Our target is a transglutaminase-like putative cysteine protease from Alphaproteobacteria: MQRSHARQHPVEDLPDDVLTYLLGSRYCDTQKLSDTAWSLFGNVPEGWARVQAIVDYVHNRITFGYGFARATRTASEAFQEQVGVCRDFAHLAVTLCRCMNIPARYCTGYLGDIGVPPVDAPMDFSAWFQVYLSGRWWTFDARHNLPRIGRILMATGRDATDVAMVTSFGPSCLTGFKVITDEVVPA

We started from this 65-residue minibinder: SDYITYESTFEFDFLAPEGRTFTIIVVRRFRVRRDGDLNAVIQAEAMKAFVEAQREVARRLAAAR

Computed backbone of the complex, before any changes:
């Protein structure tokens, strides 16, 4: 199946363990953005195209800056204030997807360039999201859209309240990651 | 053959709660079809390498106690 052909499920056809990802949560305040979401995306075809439109919208709406970090910012506040960090991009995208009856979940972990030839740069701790289409979870990121991006998924949840990265993986935390890949040529 | 053999060197830096740092290097070899998605395979191998690296850090911390 081509990714661009992935389809949105009718709500009644969703698995029980997916249904929770249609609901509003602490930072994904769907009640405040439902009318906005339908106004913006109601005329975009359902499925992959609608998710991509949401991703593009959020990417352009929010100005990224580490100085904008605020642990209490909700999706509706990010929509209004138009500034944030990767957490805020993910929360707004997830919220808009849920408003459109697309199951979406918050993701956190490390991301960075994994391509060939390699880039000598560590992976960054970040946040992104996944949506449920055509029976599987698909990864999207409204902040980072690099062709060679790799991700180490550390946790998923309803929003940032569900993911406490340091405590989820024991006493140590990952602070850097690099990959170098070479073709092995036969002798 | 319709396959290409690759070798990835994954380098992980960890910070332990008491401030020690560890660099764990995991080397993995794998085959990818010539028409296959190399970056998807590298991503899958990276996840396996990360699990190995976490286990190694745990072993080193346990050995140091």
């Amino acid at each position: 199946m081509q990714r661009s052909h992935a389809r949105q499920h009718p709500v009644e056809d969703l698995p029980d363990d997916v249904l929770t990802y249609l609901l509003g949560s602490r930072y994904c305040d769907t009640q405040k953005l439902s009318d906005t979401a339908w106004s913006l995306f109601g005329n975009v075809p359902e499925g992959w195209a609608r998710v991509q439109a949401i991703v593009d919208y959020v990417h352009n709406r929010i100005t990224f800056g580490y100085g904008f970090a605020r642990a209490t910012r909700t999706a509706s506040e990010a929509f209004q204030e138009q500034v944030g960090v990767c957490r805020d991009f993910a929360h707004l995208a997830v919220t808009l997807c849920r408003c459109m009856n697309i199951p979406a979940r918050y993701c956190t972990g490390y991301l960075g360039d994994i391509g060939v030839p390699p880039v000598d740069a560590p992976m960054d701790f970040s946040a992104w999201f996944q949506v449920y289409l055509s029976g599987r979870w698909w990864t999207f990121d409204a902040r980072h859209n690099l062709p060679r991006i790799g991700r180490i998924l550390m946790a998923t949840g309803r929003d940032a309240t569900d993911v406490a990265m340091v405590t989820s993986f024991g006493p140590s935390c990952l602070t850097g990651f690099k990959v170098i890949t070479d073709e092995v040529v036969p002798a | 053959s319709d396959y290409i053999t690759y070798e990835s060197t994954f380098e992980f830096d960890f910070l332990a709660p008491e401030g020690r740092t560890f660099t764990i290097i995991v080397v993995r070899r794998f085959r990818v079809r010539r028409d296959g998605d190399l970056n998807a395979v590298i991503q899958a191998e990276a996840m396996k390498a990360f699990v190995e690296a976490q286990r190694e850090v745990a072993r080193r911390l346990a050995a140091a106690r």

The binder's first strand paired, backbone to backbone, with target residues C173 to V184, while its helix lay against the target's I114, I152 and M154. Every structure and outcome here was computed, so the rankings reflect predictions rather than measured affinities. We compared each mutant with the incumbent, the best design up to that point.

## Mutant 1: E7K, N39Q, V51A

The binder's E7 paired with the backbone of target D182. On the helix, N39 only grazed the target's loops, and V51 had no lasting contact. This mutant ranked higher and became the incumbent. K7 kept the pairing, while Q39 rested against target I114 and hydrogen-bonded to its backbone. Glutamine's longer reach may have helped, but we cannot divide the credit.

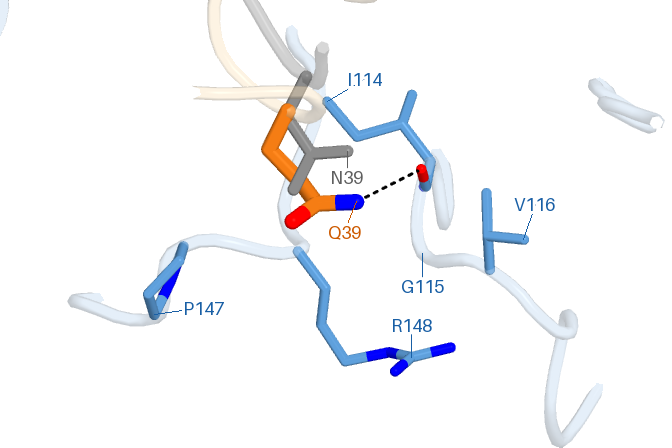
N39Q near target I114, V116 and R148, with the old side chain gray, the new one orange and target residues blue. These views use one predicted model apiece and draw its polar contacts as dashes; a bond that most other predictions lack is treated as absent in the text.

## Mutant 2: T5Y

Early in the binder's strand, T5 touched target V184 and paired with its backbone. Tyrosine was predicted to impair binding. It reached target P186 as well, but the binder's M47 lost target I152. Perhaps threonine's compact, branched shape suited this strand better.

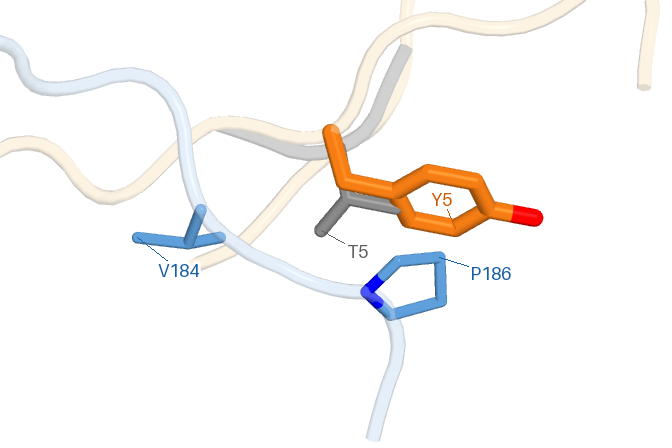
T5Y beside target V184 and P186, with the old binder overlaid on the new pose.

## Mutant 3: F12L

Further along the strand, F12 sat against the target's I152, L174 and F177. Leucine came out ahead in the prediction and was kept. It held L174 and F177 while giving up I152, and the binder's F14 gained target F169. A somewhat smaller hydrophobic side chain may have let its neighbours settle.

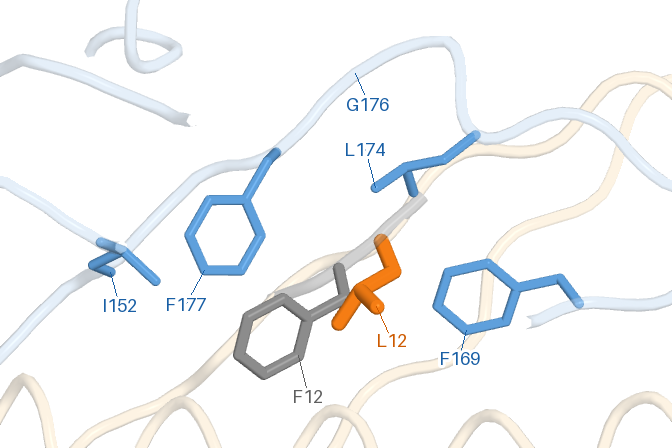
F12L among target I152, F169, L174 and F177.

## Mutant 4: P17N, Q54R

The binder's loop residue P17 leaned on target P171. Its helix residue Q54 touched target S168 and F169, hydrogen-bonding to the S168 backbone. The pair ranked far lower. N17 added hydrogen bonds to the backbone of target G170 and P171, but R54 scarcely met the target. Either change could have been responsible.

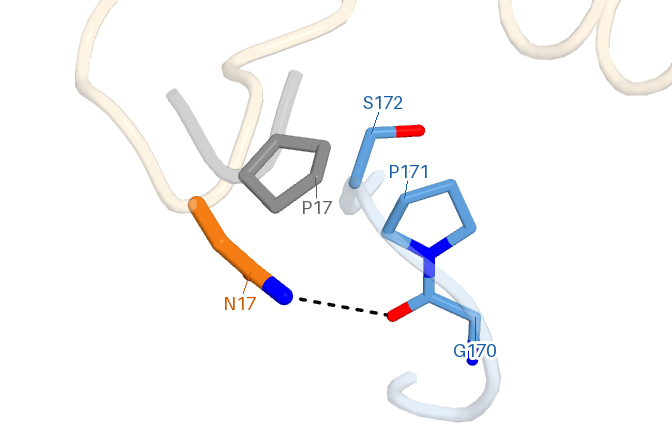
P17N next to target G170, P171 and S172.

## Mutant 5: P17I

Here the same proline, lying against target P171, was replaced alone. The result was a much poorer predicted binder. I17 kept that contact and added a backbone hydrogen bond, yet the binder's F22 and F50 lost target S172 and F169, respectively. Proline's rigid ring probably shaped the loop in a way neither isoleucine nor asparagine could.

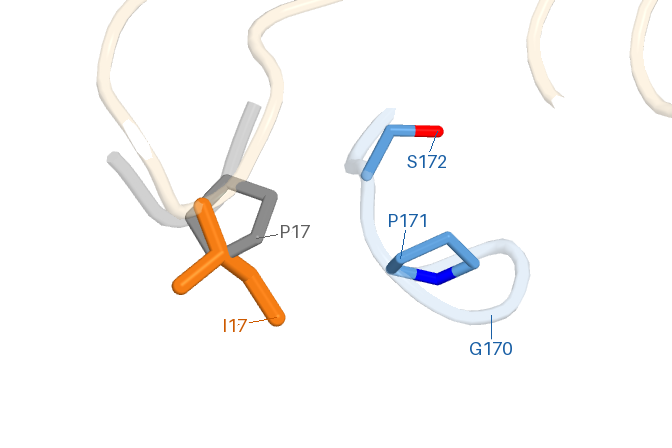
P17I next to target G170, P171 and S172.

## Mutant 6: I4R, L12V, F50N

On the binder's strand, I4 touched target E183, and L12 touched L174 and F177. From the helix, F50 covered target M154, F169, L174 and F177. Together the changes were predicted to impair binding severely. R4 formed a salt bridge with E183, but V12 and N50 both lost L174, and N50 also lost F169. Thinner hydrophobic packing likely outweighed the new charge pair.

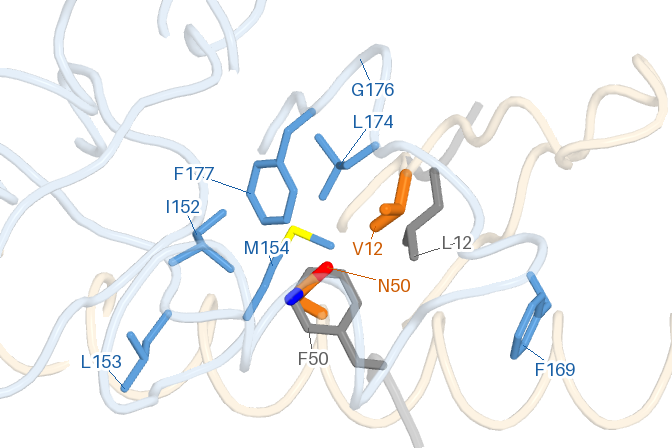
F50N and L12V facing target M154, F169, L174 and F177.

## Mutant 7: D13L

The binder's D13 paired with the backbone of target T175 and G176. With leucine there, the design ranked lower. Those bonds survived, so the local contacts do not explain the result, although the binder's Q39 slipped off target I114.

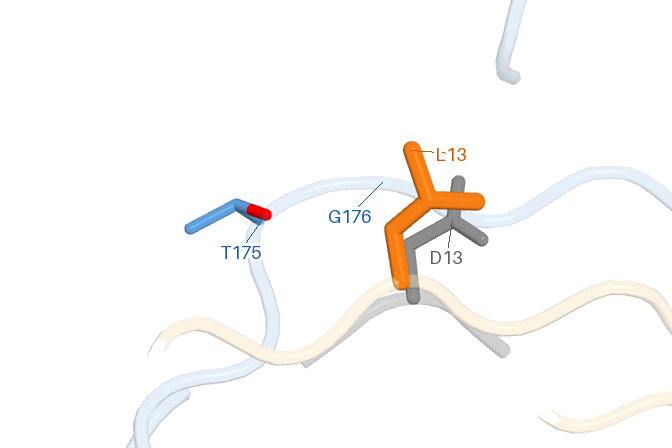
D13L opposite target T175 and G176.

## Mutant 8: T5V, F10L, D13Y

All three lay on the binder's strand, with T5 against target V184, F10 against F177 and V179, and D13 against T175 and G176. This combination came out behind in the prediction. Each replacement kept the same partners, leaving no evident cause.

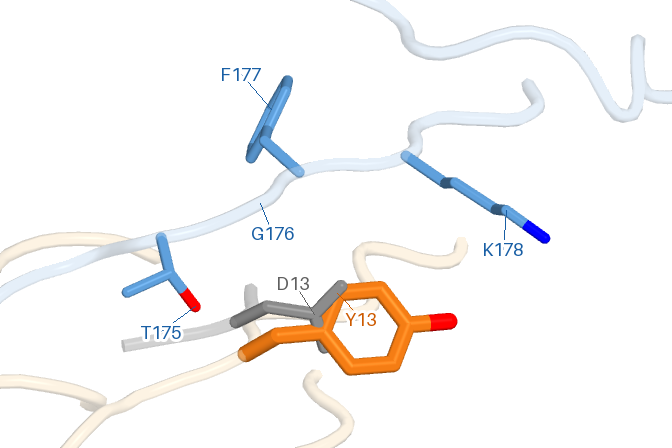
D13Y alongside target T175 through K178.

## Mutant 9: Q54E

Back on the helix, Q54 contacted target S168 and F169. Glutamate was predicted to improve binding, giving a new incumbent. E54 retained only F169, so contacts offer no explanation. Negative charge may have suited this position, which would fit the poor showing of the R54 mutant, though that one also lacked P17.

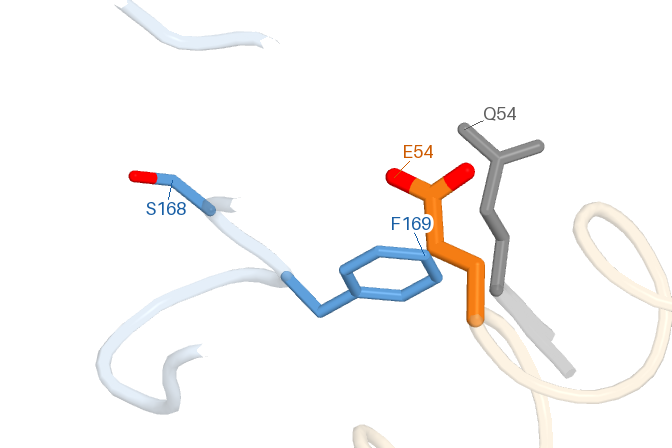
Q54E beside target S168 and F169.

## Mutant 10: E11R, L61E

The binder's E11 made both backbone bonds and a salt bridge with target K178, and L61, late in the helix, touched target P171. This was a better predicted binder, and both changes were carried forward. R11 gave up the salt bridge but stayed paired and lay along K178, while E61 still met P171. Arginine's long chain may have supplied useful packing, but neither change was tested alone.

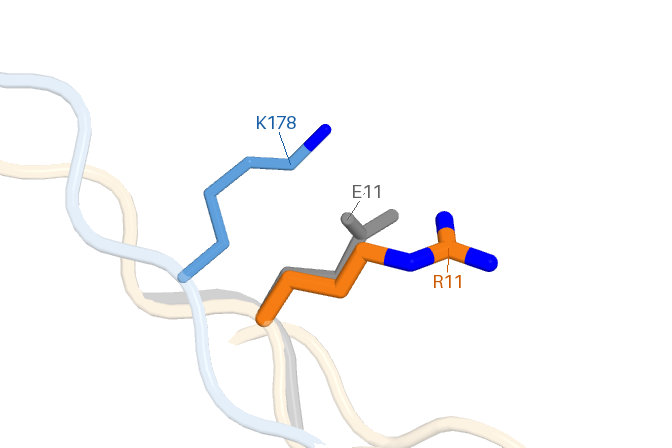
E11R opposite target K178.

## Mutant 11: T5Y, K7E

The binder's T5 and K7 paired with target V184 and D182, respectively. The mutant fell far behind the incumbent in the prediction. Both pairings persisted, and Y5 again reached target P186. Tyrosine alone had cost less on an earlier design, so placing a negative charge back near D182 may have added to the penalty.

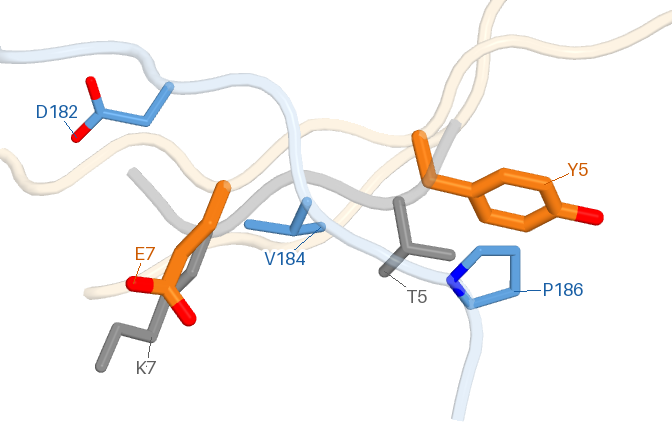
T5Y and K7E along target D182, V184 and P186.

## Mutant 12: F14D, L15N, A16G

At the end of the binder's strand, F14 nestled against target F169, S172 and L174, L15 paired with C173, and A16 brushed S172. The design ranked far lower. The model could not place it reliably, so its new contacts are unknown. Removing hydrophobic side chains and adding a flexible glycine plausibly loosened the strand.

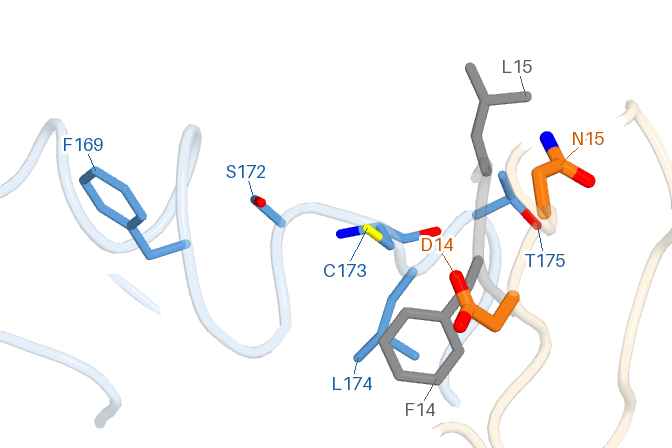
F14D and L15N with target F169 and S172 through T175.

## Mutant 13: F50W

The incumbent's F50 pressed against target I152, M154, F169 and F177. Tryptophan was predicted to impair binding greatly. It gained target Y110 and L174 but lost I152, and the binder's Y6, R11 and F14 shed contacts. The larger ring may have nudged the strand out of position.

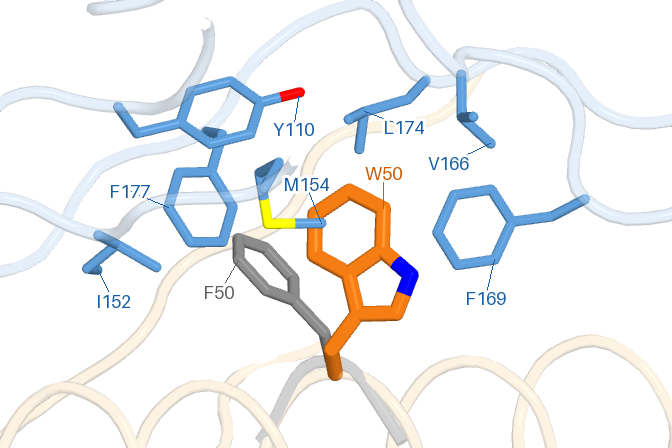
F50W among target Y110, I152, M154, F169, L174 and F177.

## Mutant 14: T5V, M47Y

The binder's T5 lay against target V184, and its helix residue M47 against target M154. These changes made a much poorer predicted binder. V5 kept threonine's contacts, whereas Y47 traded M154 for a hydrogen bond to the backbone of target L153. That lost packing is a plausible cause, though valine was never tested alone.

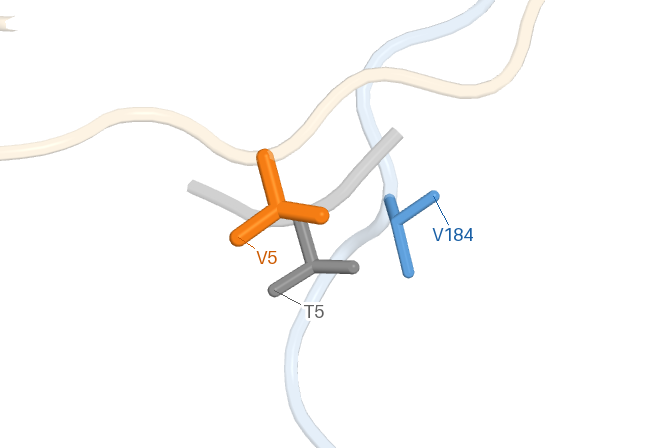
T5V beside target V184.

## Mutant 15: Q43R, F50W

On the binder's helix, Q43 touched target I152 and L153 and hydrogen-bonded to the L153 backbone, while F50 occupied the neighbouring hydrophobic patch. The pair came out far behind in the prediction. R43 made only glancing contact, and W50 again lost I152. Tryptophan alone had already ranked far lower, so arginine's share is unclear.

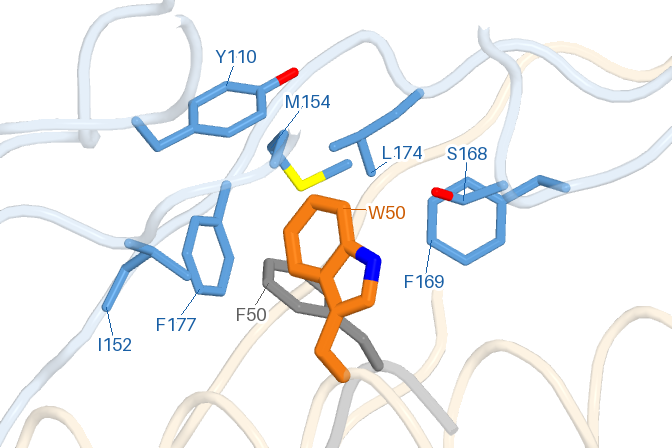
F50W in the double mutant, surrounded by target Y110, M154, S168, F169 and F177.

## The resulting design

Mutant 10 was the best overall and ranked far higher than the start. It carried E7K, E11R, F12L, N39Q, V51A, Q54E and L61E.

Here is its sequence: SDYITYKSTFRLDFLAPEGRTFTIIVVRRFRVRRDGDLQAVIQAEAMKAFAEAEREVARREAAAR

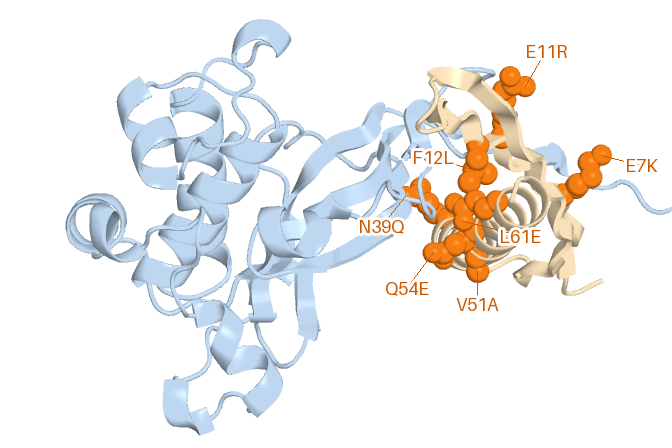
The final complex, with the target pale blue, the binder pale orange and side chains that differ from the start as orange spheres.

So what did this target want? The predictions favored a binder strand paired with target C173 to V184, followed by proline at binder position 17. They favored hydrophobic side chains of fitting size, the binder's F10, L12, F14, M47 and F50, over the target's I152, M154, F169, L174, F177 and V179. Single changes supported leucine over phenylalanine at 12, and phenylalanine over tryptophan at 50.

Around that core, the predictions favored the binder's T5, D13 and E54. Its K7, R11, Q39 and E61 were supported only in combination, and the retained Q43 offered an amide to the target's backbone. The things to avoid were replacing the proline, enlarging position 5 or 50, and, judging from combined changes, making the core polar. An added hydrogen bond or salt bridge did not by itself ensure a better predicted binder.